The target is ferrous iron transport protein A from a Cloacimonadota bacterium, or possibly one domain of it. The site combines helical surfaces with a strand and nearby loops, and the binder is a nanobody. Every structure and binding outcome here comes from a model, and none has been measured.

Target sequence: MRNKPLNKGHQHNDNQHHHGQKTIHDLRNGESSEIKDILGGRQFINKAESLGIRKGVKITKVSSQMMHGPVTIKVGQTQIALGHRMANKIIVK

Starting nanobody: QVQLQESGGGLVQAGGSLRLSCAASRSSGRLLKWNWYRQPPGMQRELVATIADDGTTNYADSVKGRFTISRDRARNTVYLQMNSLKPEDTGVYYCNALFYFPELDVDVLYWGQGTQVTVSS

The predicted pose of the binder on its target:
Amino acid sequence: MRNKPLNKGHQHNDNQHHHGQKTIHDLRNGESSEIKDILGGRQFINKAESLGIRKGVKITKVSSQMMHGPVTIKVGQTQIALGHRMANKIIVK
Amino acid sequence: QVQLQESGGGLVQAGGSLRLSCAASRSSGRLLKWNWYRQPPGMQRELVATIADDGTTNYADSVKGRFTISRDRARNTVYLQMNSLKPEDTGVYYCNALFYFPELDVDVLYWGQGTQVTVSS
């Protein structure tokens, strides 16, 4: 019964349609891939890009040493620890 | 994107002193911690010293009493004062900095490119 009946018949389906696409969650430790897409709105994508997370960038999944988060990736020399929701928004080849 | 730049390395005789600096570019993130690491020839990178945002410091046993980590918040710079240097202190010294970006709820660890320290006997 979760339908948003009240909202005016306008539904936003961002972030709902990435079925079958590989995310950084799906990488094994030590595995490298290339970012294919970043899901989310313009502001979210802009902030991810300010950290070096953008389409075409090579990333490697690594073990965290001093960082929070279920997923840590390496982008060049930089390590980034991501929570589940953000990790699910980063699509890889 | 934060860039870290080390400086102050060089050649020095045993017993001498060097002061390393590492400057960070501006960032919207919250700095949590600075670290200095070193990589001796043919060995893995090892932690030398750390300073947390609250000023708490820690040192590797091999450098306690000889090395001092400090920071200048206004200049976004961390320092490593190295006194009573020994040939065993020879290596490439790297700074790194751990940042937190609240808007994305992520930790980011940035590394510098390193500066060579060579201590001759």

Numbering runs sequentially along each chain, without an antibody scheme. At the start, the nanobody's CDR3 loop makes nearly all the contacts. Its backbone hydrogen-bonds to target strand residues Gln79 and Ala81, while its side chains reach target helix residues Phe44, Lys47, Leu51 and Met86. All changes are to the nanobody, and each is made on the best design so far and compared with it.

Problem: What happens with lysine in place of Asp107?

Solution: Predicted binding is stronger, and lysine is carried forward. Both residues hydrogen-bond to target Ala81 through the backbone. Binder Leu104 gains target Ala48, while binder Gln1, Val106 and Val108 lose contact with target Ser50, Ile80 and Leu51, respectively. These shifts do not clearly explain the gain.

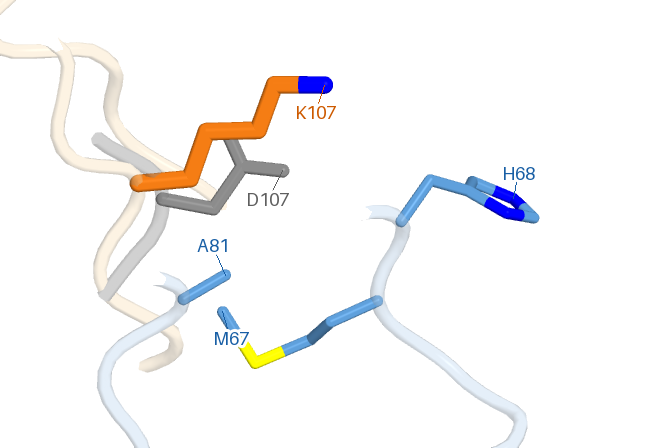
Lysine in place of Asp107 near target Met67, His68 and Ala81, with the old side chain gray, the new one orange and target residues blue. Dashes in these pictures mark polar contacts in a single prediction; the text goes by what most predictions agree on, which may be fewer bonds.

Problem: How does the design fare with tyrosine in place of both Leu104 and Val108?

Solution: It falls far behind in the prediction, with no reliable bound arrangement. Leu104 had rested against target Phe44, Lys47, Ala48 and Leu51, and Val108 against Ile80. Bulky rings may crowd these spots, though either change could be responsible.

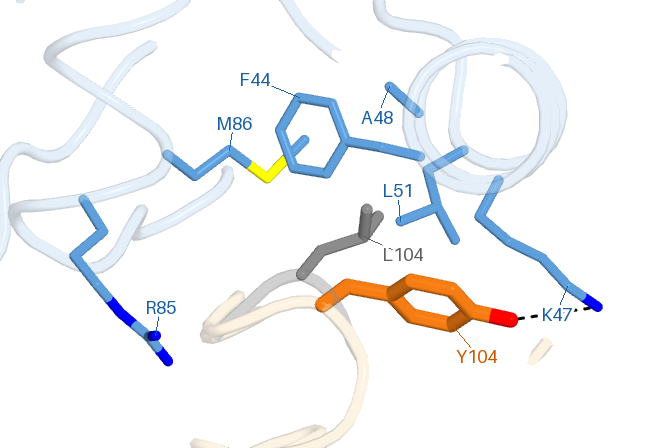
Tyrosine in place of Leu104, with target Phe44, Lys47, Ala48, Leu51, Arg85 and Met86.

Problem: What about histidine in place of Phe101, together with leucine in place of Glu103?

Solution: Predicted binding is about the same, so neither is kept. Histidine retains phenylalanine's contact with target Leu51. Leucine leans on target Lys47, which glutamate only grazes in this comparison, and binder Val106 regains target Ile80. The changes could be neutral or could offset each other.

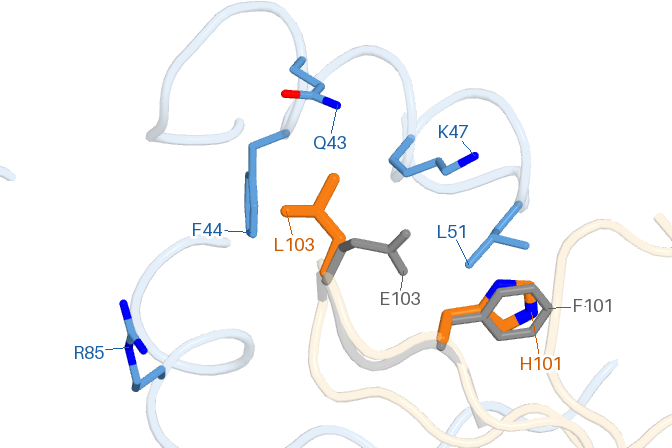
Histidine in place of Phe101 and leucine in place of Glu103, with target Phe44, Lys47 and Leu51.

Problem: What does threonine in place of Val106 do?

Solution: This design comes out ahead in the prediction and becomes the best design so far. Valine touches target Leu82 and Met86, whereas threonine touches Leu51 and Leu82, and binder Leu104 loses target Ala48. Threonine keeps the branched shape and adds a hydroxyl, which may suit a spot near the polar backbone, although no new hydrogen bond appears.

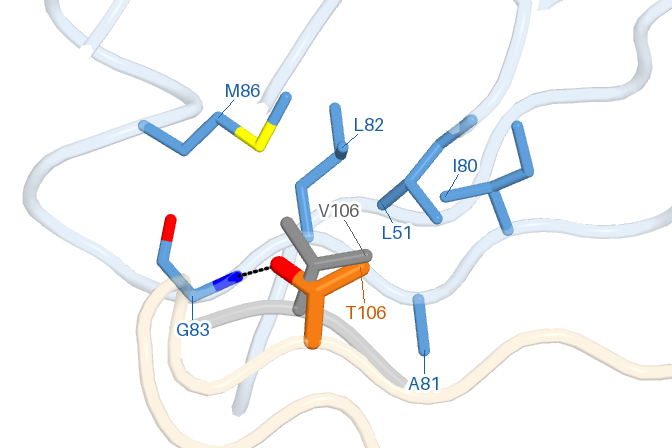
Threonine in place of Val106, with target Leu51, Leu82 and Met86.

Problem: What follows from methionine in place of Phe101?

Solution: Predicted binding is weaker, and phenylalanine stays. Both side chains meet target Leu51, but a flat, rigid ring may cover it better than a flexible chain.

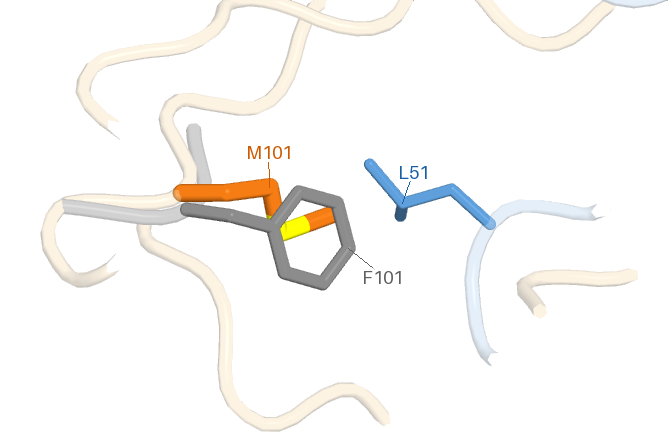
Methionine in place of Phe101, beside target Leu51.

Problem: How does tryptophan in place of Lys107 compare?

Solution: The prediction is about level, so lysine remains. Tryptophan keeps the backbone bond to target Ala81 and lies against Ala81 and His68. Binder Pro102 gains a backbone hydrogen bond to target Arg85 and Leu104 regains target Ala48, but Leu109 stops packing against target Gln79. The gains and the loss may cancel.

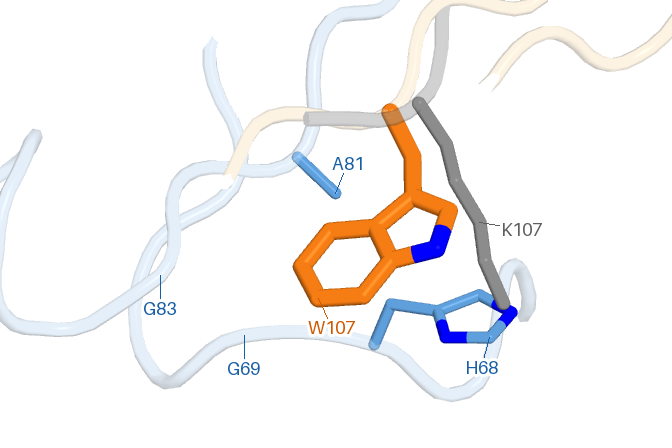
Tryptophan in place of Lys107, with target His68 and Ala81.

Problem: What happens with isoleucine in place of Leu104?

Solution: The design comes out behind in the prediction and is dropped. Isoleucine keeps leucine's contacts with target Phe44, Lys47, Leu51 and Met86 and adds Ala48. Binder Ser28 also hydrogen-bonds to target Lys47, and Phe101 touches it. Added contacts do not explain a loss, but branching next to the backbone may fit this hydrophobic patch less comfortably.

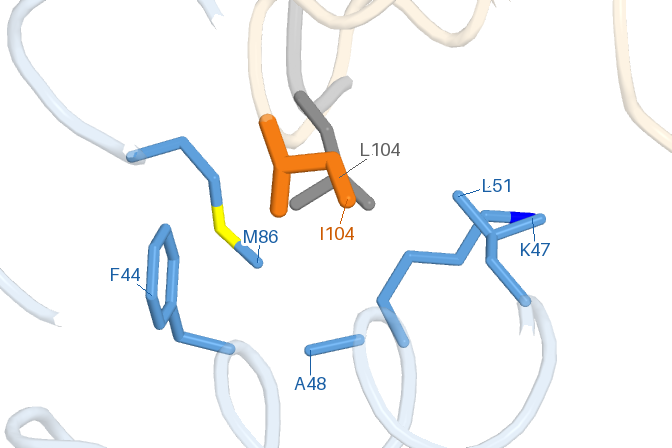
Isoleucine in place of Leu104, with target Phe44, Lys47, Ala48, Leu51 and Met86.

Problem: What is the effect of proline in place of Thr106?

Solution: Predicted binding is far weaker, and threonine stays. Where threonine sits against target Leu51 and Leu82, proline gives no dependable bound structure. Its ring restricts the backbone and removes an amide hydrogen, which probably disturbs the neighboring pairing with the target strand.

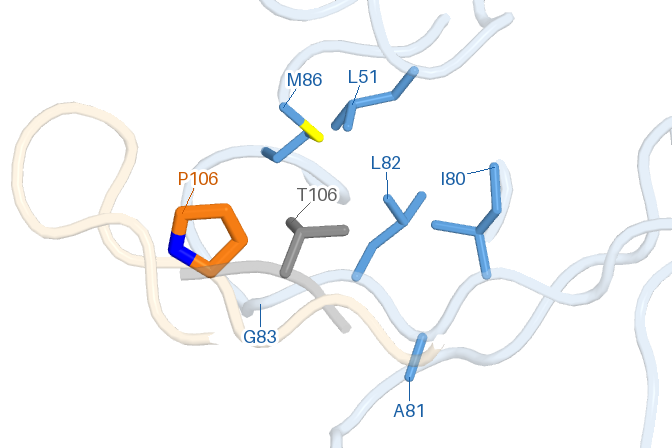
Proline in place of Thr106, with target Leu51, Ala81 and Leu82.

Problem: How does the design do with leucine in place of Tyr110?

Solution: It comes out behind in the prediction, so tyrosine is retained. Both residues touch target Thr78, but the ring may offer it a broader surface.

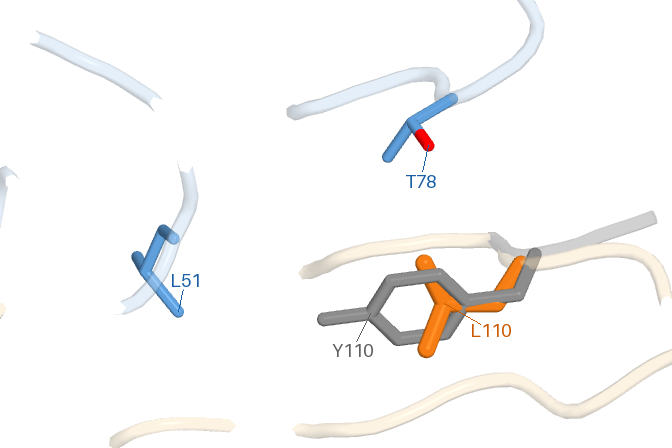
Leucine in place of Tyr110, with target Leu51 and Thr78.

Problem: What about isoleucine in place of Lys107?

Solution: Predicted binding is weaker, and the change is discarded. The backbone bond to target Ala81 survives, and isoleucine adds contact with target Met67. That extra hydrophobic contact appears insufficient to make up for replacing lysine.

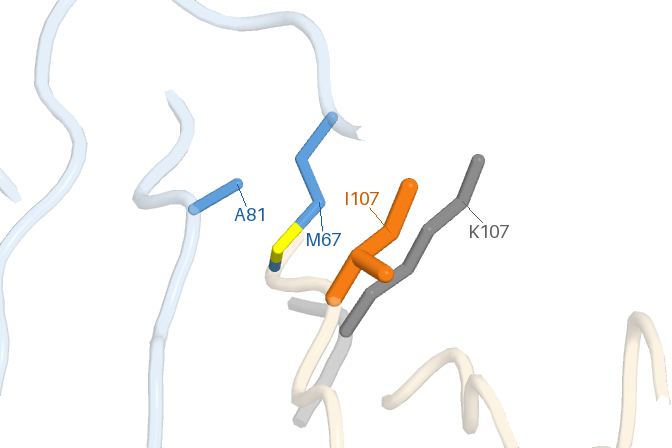
Isoleucine in place of Lys107, with target Met67 and Ala81.

Problem: What does tyrosine in place of Phe101 do?

Solution: Predicted binding is essentially unchanged, and phenylalanine remains. Either ring rests on target Leu51, and the hydroxyl finds no target partner. The ring seems to be what matters.

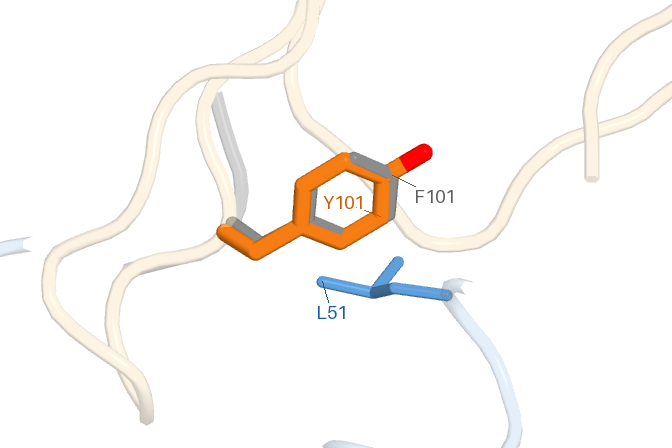
Tyrosine in place of Phe101, beside target Leu51.

Problem: How does valine in place of Lys107 fare?

Solution: Valine comes out behind in the prediction and is dropped. Like isoleucine, it keeps the bond to target Ala81 and reaches Met67. Both branch next to the backbone, unlike lysine and tryptophan, so that shape may be unwelcome here.

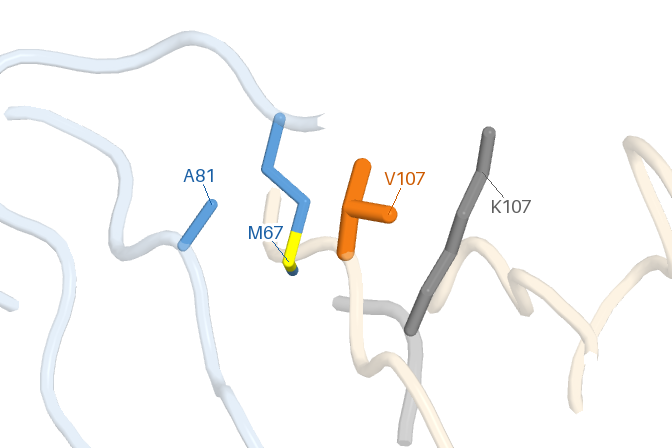
Valine in place of Lys107, with target Met67 and Ala81.

Problem: What follows from alanine in place of Thr106?

Solution: Predicted binding is weaker, so threonine stays. Alanine gives up the packing against target Leu51 and Leu82, only brushing Ile80, Ala81 and Leu82, and binder Glu103 stops packing against target Lys47. A lone methyl group is probably too small for the space.

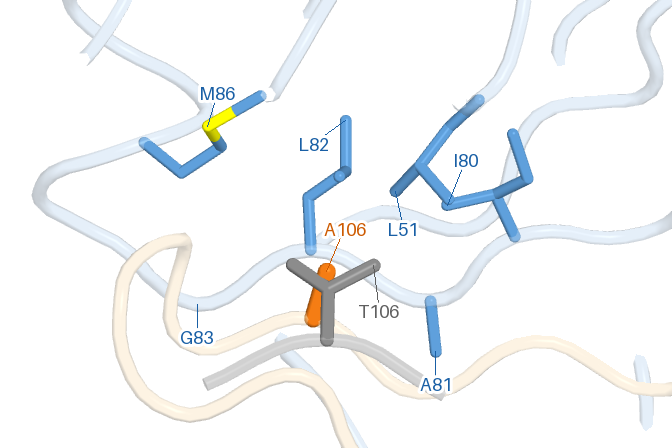
Alanine in place of Thr106, with target Leu51, Ile80, Ala81 and Leu82.

Problem: What happens with valine in place of Thr106 and phenylalanine in place of Lys107?

Solution: The pair lands far behind in the prediction and is discarded. Valine trades target Leu51 for Ile80 and Met86 while keeping Leu82, and phenylalanine holds only the backbone bond to Ala81. Undoing the earlier threonine gain probably costs something, but phenylalanine's share is not isolated.

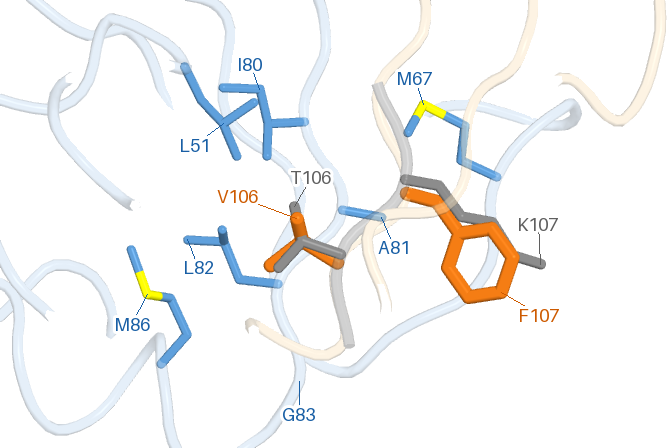
Valine in place of Thr106 and phenylalanine in place of Lys107, with target Ile80, Ala81, Leu82 and Met86.

Problem: What about arginine in place of Phe101, along with tryptophan in place of Tyr110?

Solution: Predicted binding is much weaker, and neither is kept. Arginine still touches target Leu51 and adds a hydrogen bond to Ser50, while tryptophan still touches Thr78. Binder Glu103 loses its salt bridge to target Lys47. A positive charge near that lysine, or a larger ring at Thr78, could be at fault.

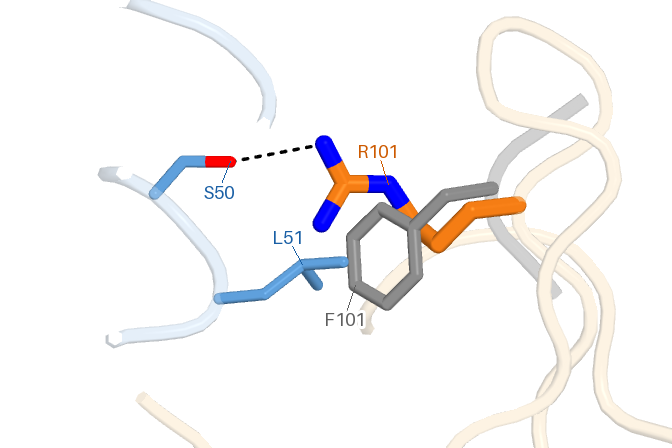
Arginine in place of Phe101, with target Ser50 and Leu51.

Problem: How does the design fare with methionine in place of Trp34 and tyrosine in place of Glu103?

Solution: It comes out ahead in the prediction, and both are carried forward. Position 34, in CDR1, has no lasting target contact before or after. Tyrosine gives up glutamate's salt bridge to target Lys47 but spreads across Gln43, Phe44 and Lys47, and its backbone hydrogen-bonds to Arg85. This wider coverage may help, though an indirect effect of methionine cannot be excluded.

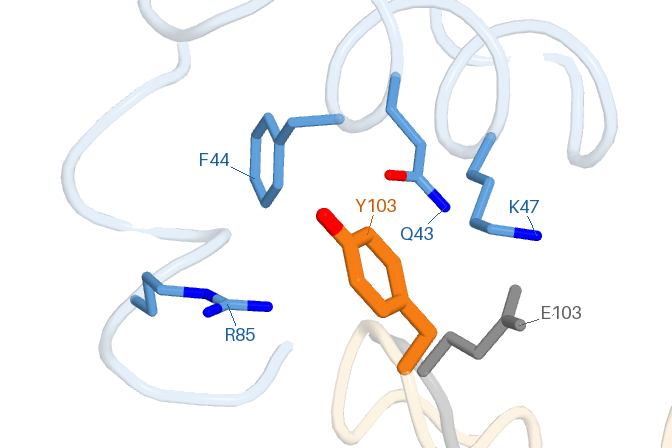
Tyrosine in place of Glu103, with target Gln43, Phe44, Lys47 and Arg85.

Problem: What does methionine in place of Leu98 do?

Solution: The prediction hardly moves, so leucine stays. Leucine sits against target Met67, whereas methionine only skims Met66 and Met67, and binder Tyr103 loses its bond to target Arg85. The position seems to tolerate a looser fit.

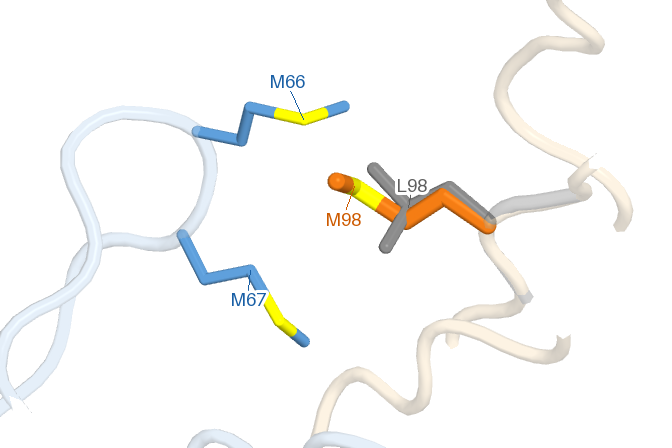
Methionine in place of Leu98, with target Met66 and Met67.

The best design overall carries Met34, Tyr103, Thr106 and Lys107. Its predicted binding is far stronger than the starting nanobody's, and its interface is modelled with confidence.

Final nanobody: QVQLQESGGGLVQAGGSLRLSCAASRSSGRLLKMNWYRQPPGMQRELVATIADDGTTNYADSVKGRFTISRDRARNTVYLQMNSLKPEDTGVYYCNALFYFPYLDTKVLYWGQGTQVTVSS

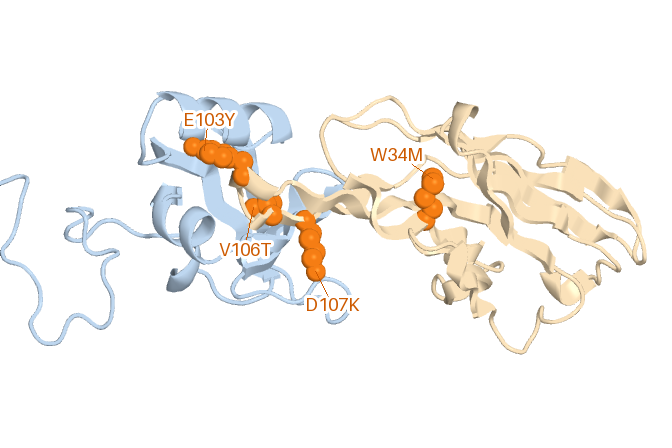
The final complex, with the target pale blue, the binder pale orange and side chains that differ from the start as orange spheres.

Against this target, the predictions favor a CDR3 that runs along the strand, with the backbone of binder Asp105, Lys107 and Leu109 bonded to target Gly83, Ala81 and Gln79, respectively. They favor leucine at binder position 104 against target Phe44, Lys47, Leu51 and Met86, and threonine at 106 against Leu82. Position 107 prefers lysine and tolerates tryptophan. Aromatic rings suit 101, over target Leu51, and 110, over Thr78, while tyrosine at 103 is favored in combination with Met34. Binder Leu98, Val108 and Leu109 complete the hydrophobic surface around target Met67 and Ile80.

The predictions argue against proline or alanine at 106, isoleucine at 104, and aspartate, valine or isoleucine at 107. They also disfavor methionine at 101, leucine at 110, tyrosines at 104 and 108 together, and the pairings of Val106 with Phe107 and Arg101 with Trp110. Extra contacts alone do not ensure stronger predicted binding.